Scientist: The binder covers a patch of a GNAT family acetyltransferase from Myxococcota, made up of one face of a helix, the end of another and the loops nearby. I have the sequences of the target and of the 78-residue minibinder.

Target: MAALCYRVARVDDIPAMMSIRNNVRENALVHAVIGHEDYVQAMTVDGRAWVCERDGEVVGFACGRKTQGDVWALFVREAHEGRGIGSALMERVEGWMVEVGVDRIWLVTAAETRAERLYRHRGWIEAGVRAKTGEVEFVFPAPAGP

Starting design: SPRTVPRRFVDSAGRRWELTAEPPASLSERQARRFLAIFAGLFDRWTVEQGLSPDAAERKLRAVAARRGITVSIRELR

Backbone model:
């Protein structure tokens, strides 16, 4: 059985991360280009990213940004879904953001998706729904909770 | 006495621990348990992957938890 390996992402991982993101969604409704330098900024200046490897191949990644307080990305290759990879990546992002003292940890995600269900399962709290897009905002539990 | 929420776990080196939190009243028991899961994971990584002594890792954990108003303690189970 090939073991899953989780590690801090390196700049050399960016092509694989971009491939995973591009395979999960088409860019038809988004005109902003998320390029190599955006990944460099998010994972080395604003925050930190993790990758999951299987048999030496990067099969998923996640990135939290301590300066913005958000989860910037969570993507898992479709062929590798259902193995707990998303949850394990989120555990590392959540743990790191708590460790470095981010006070308000948040994210925005598309409604009625696998990612939304994962955040709810992991105990993220719905903080709002954007009326025009239907996107759901989540916040990580905080001392001044509901 | 302050309310406490316990969590027992086995770290990645096979050692057994009990982590106990005293969360602020503003956190529900469910929310406090989620922080305990995070704290257990941090303690494991600091001691096993980073090589911190349990005492140093506990001091670091107390500081991290205090930013969220949570008092924590940890002890090894025999």
């Amino acid at each position: 059985m090939a073991a899953l390996c989780y590690r801090v992402a390196r700049v050399d991982d960016i092509p694989a991360m971009m491939s995973i993101r591009n395979n999960v969604r088409e860019n038809a409704l988004v005109h902003a280009v998320i390029g190599h330098e955006d990944y460099v900024q998010a994972m080395t200046v604003d925050g930190r990213a993790w990758v999951c490897e299987r048999d030496g191949e990067v099969v998923g990644f996640a990135c939290g940004r301590k300066t913005q307080g958000d989860v910037w990305a969570l993507f898992v290759r479709e062929a590798h879904e259902g193995r707990g990879i998303g949850s394990a990546l989120m555990e590392r992002v959540e743990g790191w953001m708590v460790e470095v003292g981010v006070d308000r940890i948040w994210l925005v995600t598309a409604a009625e998706t696998r990612a939304e269900r994962l955040y709810r399962h992991r105990g993220w709290i719905e903080a709002g729904v954007r009326a025009k897009t239907g996107e759901v905002e989540f916040v990580f539990p905080a001392p001044a909770g509901p | 006495s302050p309310r406490t929420v316990p969590r027992r776990f086995v770290d990645s080196a096979g050692r057994r621990w009990e982590l106990t939190a005293e969360p602020p009243a503003s956190l529900s028991e469910r929310q406090a348990r989620r922080f305990l899961a995070i704290f257990a994971g941090l303690f494991d990584r600091w001691t096993v992957e980073q090589g911190l002594s349990p005492d140093a890792a506990e001091r670091k954990l107390r500081a991290v938890a205090a930013r969220r108003g949570i008092t924590v303690s940890i002890r090894e189970l025999r």

How do they fit together?

Colleague: All the structures and outcomes we discuss are computed, and none is measured. The binder's first helix lies across the target's Gly95, Val98, Glu99, Phe140 and Pro141. Its second helix reaches from Val98 to the loop at Gly101 to Asp103, and a binder loop meets the target's Pro143.

Scientist: What happens in the first trial, with Arg34→Asn in the binder's first helix?

Colleague: The modelled interface holds about level. Arg34 rests against the target's Gly123, whereas the shorter, neutral asparagine only grazes Arg122. The binder shifts, and its Ile38 leaves the target's Val98 and Phe140. The starting sequence remains the working design.

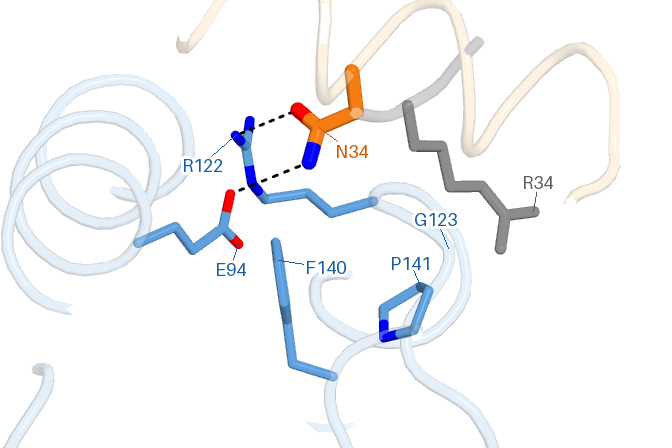
Arg34→Asn near the target's Arg122, Gly123 and Phe140, with the old side chain gray, the new one orange and target residues blue. Throughout, dashed lines are the polar contacts of just the one model drawn; a bond that most other predictions lack is treated as absent in the text.

Scientist: And Phe35→His, next door?

Colleague: The modelled interface deteriorates, so phenylalanine stays. Its ring lies against the target's Phe140 and Pro141, while the histidine variant cannot be placed reliably. A more polar ring probably suits that oily surface less well.

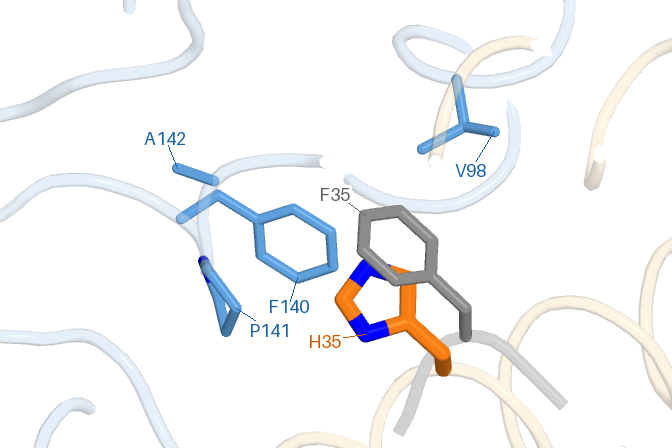
Phe35→His beside the target's Val98, Phe140 and Pro141.

Scientist: What about Val64→Met/Arg68→Met, in the second helix?

Colleague: Together they make the modelled interface deteriorate. Val64 touches the target's Val98 and Glu99, and Arg68 meets Pro143 and hydrogen-bonds to the backbone of Val102. Methionine cannot donate that bond, but with two changes and an uncertain binding position, neither can be singled out. Both are dropped.

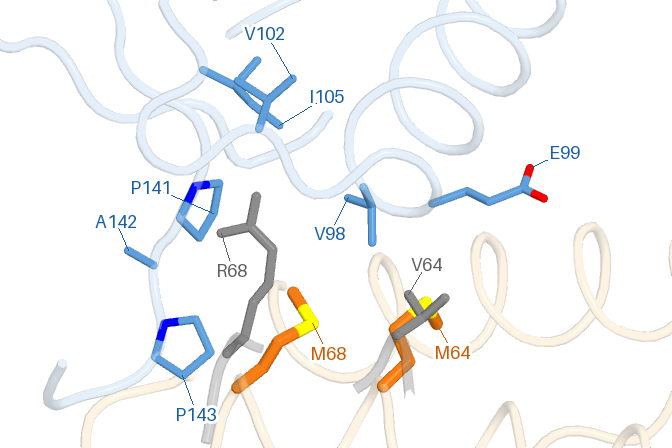
Val64→Met/Arg68→Met near the target's Val98, Glu99, Val102 and Pro143.

Scientist: Arg45, in the first helix, sits near the target's Arg92. How does Arg45→Gln fare?

Colleague: The modelled interface deteriorates here too, and no dependable docking emerges. Removing a positive charge from beside another might be expected to help, so the contacts don't explain this. Arg45 is retained.

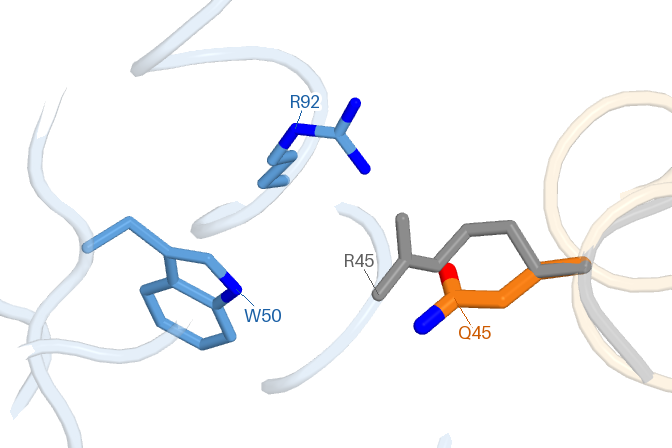
Arg45→Gln near the target's Arg92, with the variant laid onto the earlier design's pose.

Scientist: What does Trp46→His do?

Colleague: It improves the modelled interface and goes into the working design. Tryptophan both leans against the target's Glu99 and hydrogen-bonds to it, while histidine keeps just the bond. The binder's Arg67 also loses its salt bridge to Asp103. Lost contacts hardly explain a gain, though a compact donor may fit more easily beside the glutamate.

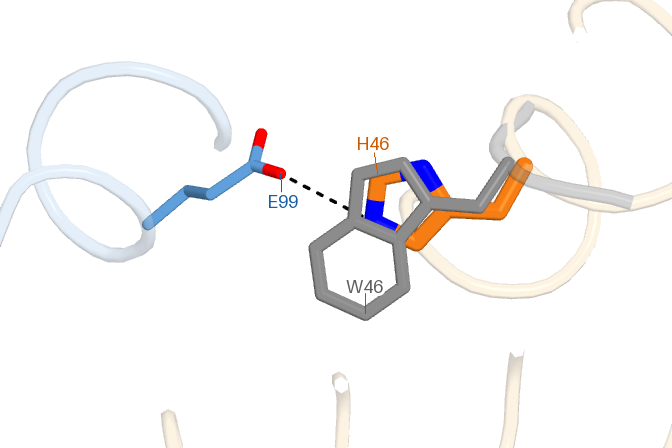
Trp46→His beside the target's Glu99.

Scientist: And His46→Tyr from there?

Colleague: With tyrosine the modelled interface deteriorates. It keeps the hydrogen bond to Glu99 and restores the packing. Elsewhere, the binder's Leu27 reaches Ala142, and its Arg34 bonds to the backbone of His121. Extra contacts evidently need not mean a better design. Histidine stays, having outdone both larger rings, which suggests that size matters here.

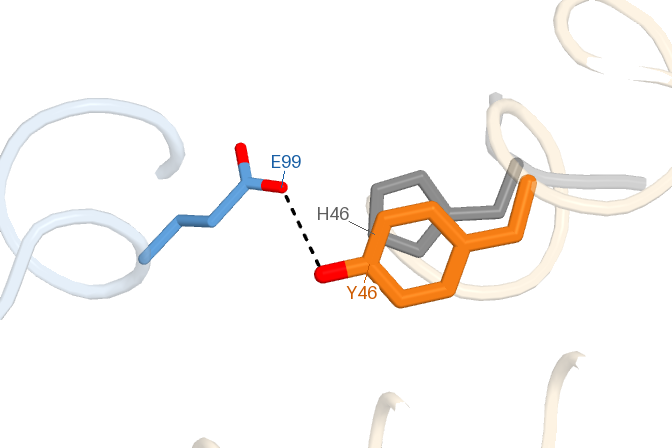
His46→Tyr beside the target's Glu99.

Scientist: What does Arg68→Met do by itself?

Colleague: The modelled interface deteriorates sharply. In the working design, Arg68 lies against the target's Val98 and bonds to the backbone of Val102. Methionine offers a long chain with no hydrogen-bond donor, and the variant finds no convincing placement. That points to arginine's polar tip as important, and we keep it.

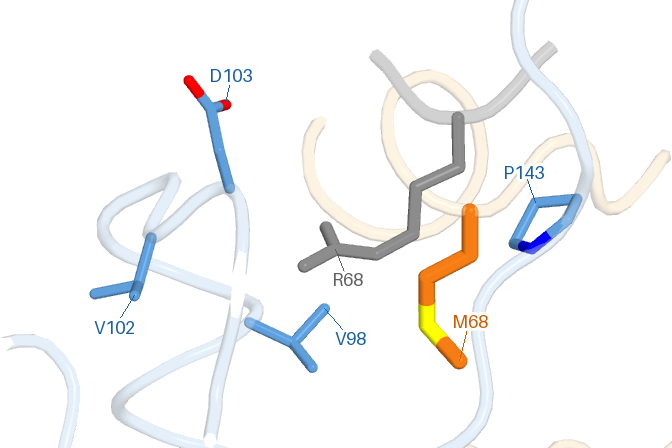
Arg68→Met near the target's Val98, Val102 and Asp103.

Scientist: How about Phe35→Ile?

Colleague: The modelled interface is essentially unchanged. Isoleucine covers the target's Phe140 and Pro141 as phenylalanine does. The binder's Leu27 and Arg68 gain contact with Ala142, while its Ile38 loses Val98. Given the histidine result, hydrophobic character seems to matter more than having a ring. The working design keeps phenylalanine.

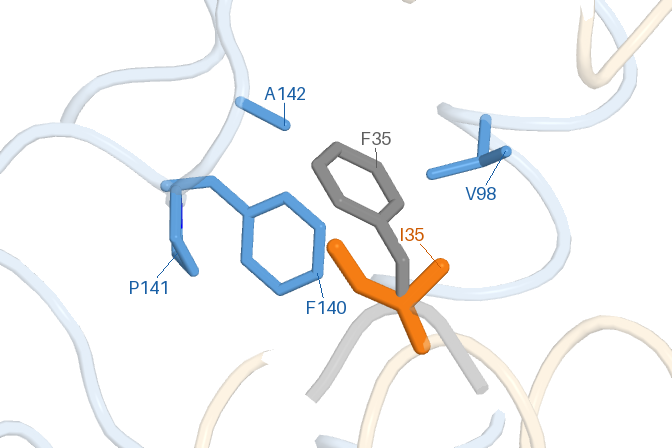
Phe35→Ile beside the target's Phe140, Pro141 and Ala142.

Scientist: What comes of Ile38→Arg/Arg67→Gln, one in each helix?

Colleague: A large deterioration in the modelled interface, so neither is kept. Ile38 nestles against the target's Val98 and Phe140, whereas Arg67 only brushes Gly101. The variant has no trustworthy binding position. Putting a charge into that hydrophobic contact is the likelier cause, but the trial doesn't separate the two changes.

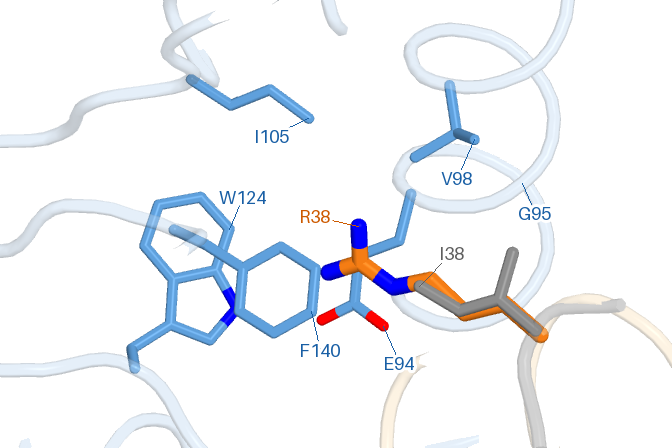
Ile38→Arg near the target's Val98 and Phe140, with the variant laid onto the earlier design's pose.

Scientist: And Arg68→Leu?

Colleague: Again the modelled interface deteriorates greatly, with the binder's placement left uncertain. Leucine might replace arginine's contact with the target's Val98, but like methionine it cannot bond to the Val102 backbone. Hydrophobic bulk alone appears insufficient, and Arg68 remains.

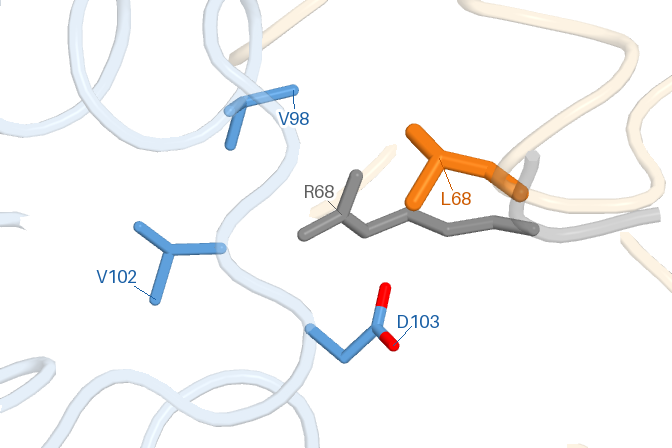
Arg68→Leu near the target's Val98, Val102 and Asp103, with the variant laid onto the earlier design's pose.

Scientist: What is the result of Arg34→Tyr?

Colleague: The modelled interface deteriorates markedly, and the change is discarded. In the working design, Arg34 forms a salt bridge with the target's Glu94 and touches Phe140 and the like-charged Arg122. Tyrosine yields no reliable arrangement. Since neutral asparagine was tolerated in the starting design, the bulky, rigid ring is a likelier problem than the missing charge.

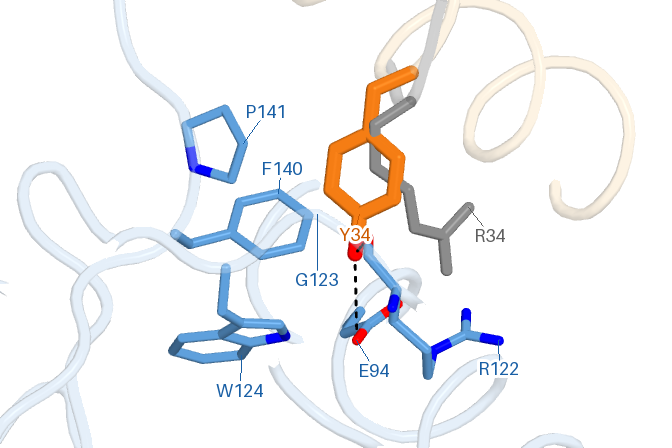
Arg34→Tyr among the target's Glu94, Arg122 and Phe140.

Scientist: What about Phe35→Tyr/Val64→Pro?

Colleague: The modelled interface improves, and both join the working design. Tyr35 keeps the contacts with the target's Phe140 and Pro141, adds Val98, and hydrogen-bonds to the Pro141 backbone. Pro64 touches Val98 and Glu99 just as valine does, although proline often strains a helix. In the binder's loop, Ser26 gains contact with Pro143 and a bond to the Ala144 backbone, and Leu27 reaches Ala142. Its Arg68 loses Val98. A ring that keeps the packing and adds a bond is a plausible explanation, but neither change is tested alone.

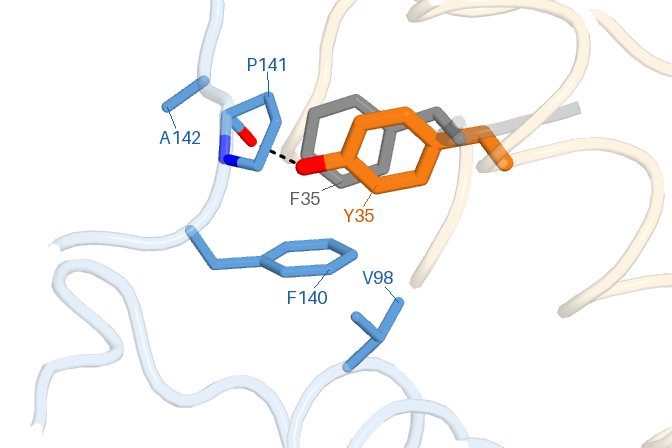
Phe35→Tyr beside the target's Val98, Phe140 and Pro141.

Scientist: How does Leu42→Phe/Arg68→Ala turn out?

Colleague: The modelled interface deteriorates steeply, and we carry neither forward. Leu42, in the first helix, sits against the target's Gly95 and Glu99. Arg68 now bonds to the backbones of Val102 and Asp103 and touches Pro143. The variant cannot be docked with any certainty. Losing arginine could be enough, judging by the earlier trials, so phenylalanine's effect is unknown.

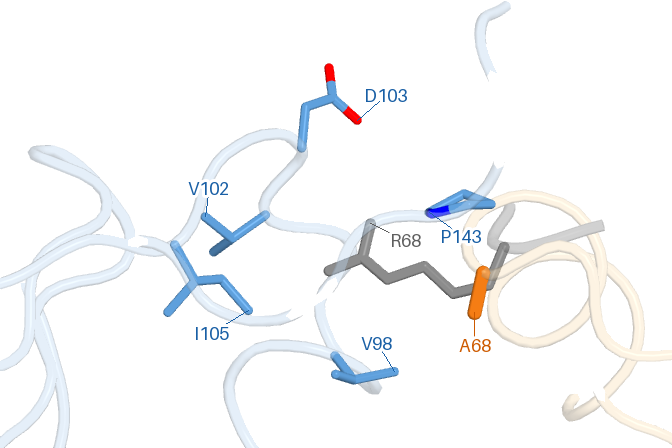
Arg68→Ala near the target's Val102, Asp103 and Pro143.

Scientist: And reversing the charge with Arg68→Glu?

Colleague: That brings a severe deterioration of the modelled interface, with no settled placement. Glutamate cannot donate arginine's hydrogen bonds to the backbone of Val102 and Asp103, and the target's Asp103 may also repel it. Every replacement tried here lacks a side-chain donor, which could explain their shared outcome. Arginine stays.

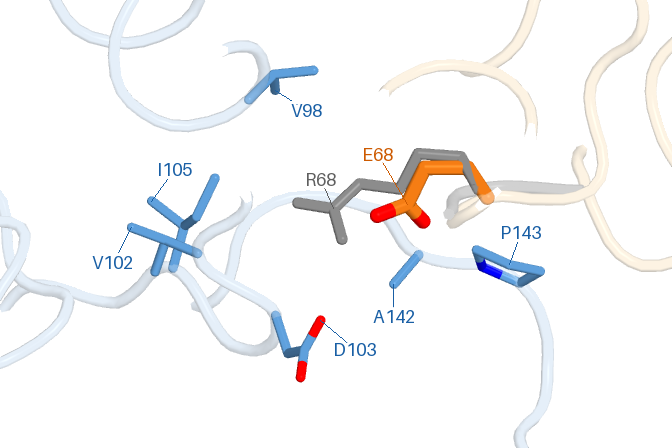
Arg68→Glu near the target's Val102, Asp103 and Pro143, with the variant laid onto the earlier design's pose.

Scientist: What happens with Ala37→Gln/Leu42→Tyr, both in the first helix?

Colleague: The modelled interface deteriorates a great deal, so both are set aside. Gln37, like alanine, only skims the target's Glu91. Tyr42 keeps leucine's contact with Glu99 but loses Gly95. The binder's Arg45 moves away from Arg92 and loses a salt bridge with Glu91, and its Arg68 leaves Pro143. New contacts from the binder's Pro24 to Pro143 and Arg34 to the Arg122 backbone don't compensate. Glycine lets helices approach closely, so a large ring may prop them apart, though Gln37 could contribute.

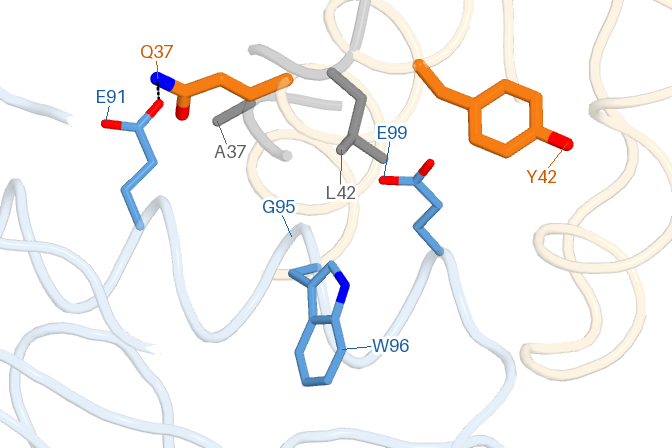
Ala37→Gln/Leu42→Tyr near the target's Glu91, Gly95 and Glu99.

Scientist: And Arg34→Leu?

Colleague: The modelled interface improves greatly, and this becomes the working design. Leucine keeps arginine's contacts with the target's Arg122 and Phe140, adds Pro141, and removes the positive charge beside Arg122. The binder's Ile38 gains Glu91 and Gly95, and its Arg67 trades a salt bridge with Asp103 for a bond to the Val98 backbone. Asparagine and tyrosine also remove the charge without helping, albeit in earlier designs, so a medium-sized hydrophobic side chain probably provides the better fit.

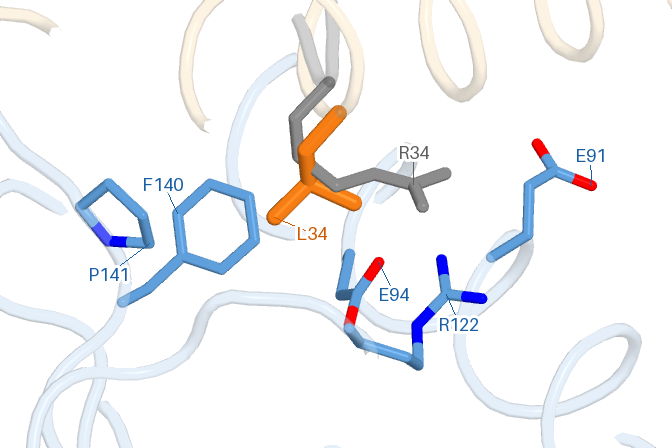
Arg34→Leu among the target's Arg122, Phe140 and Pro141.

Scientist: Which design is best overall?

Colleague: That one, carrying Arg34→Leu/Phe35→Tyr/Trp46→His/Val64→Pro. Its modelled interface is greatly improved over the start and is predicted with confidence.

Final design: SPRTVPRRFVDSAGRRWELTAEPPASLSERQARLYLAIFAGLFDRHTVEQGLSPDAAERKLRAPAARRGITVSIRELR

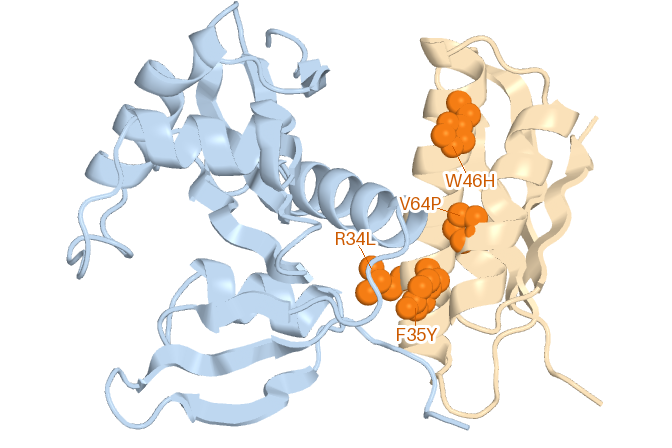
The whole final complex, with the target pale blue, the binder pale orange and the side chains that differ from the start as orange spheres.

Scientist: So what does this target want from a binder?

Colleague: The predictions favor a hydrophobic center over the target's Gly95, Val98, Phe140 and Pro141, supplied by the binder's Leu34, Tyr35, Ile38 and Leu42. Position 34 does best with a medium aliphatic side chain. Position 35 accepts phenylalanine or isoleucine, and tyrosine adds a backbone bond, though its gain is shared with Pro64.

Around that center they favor hydrogen-bond donors: a compact histidine at 46 for the target's Glu99, and especially arginine at 68 for the backbone of Val102 and Asp103. Arg45 is worth keeping despite the nearby Arg92, perhaps because it can pair with Glu91.

They argue against replacing Arg68 with a hydrophobic or acidic residue, and against tyrosine at 34, histidine at 35 or larger rings at 46. A charge at 38 and an aromatic ring at 42 also look unfavorable, although that evidence comes only from paired changes.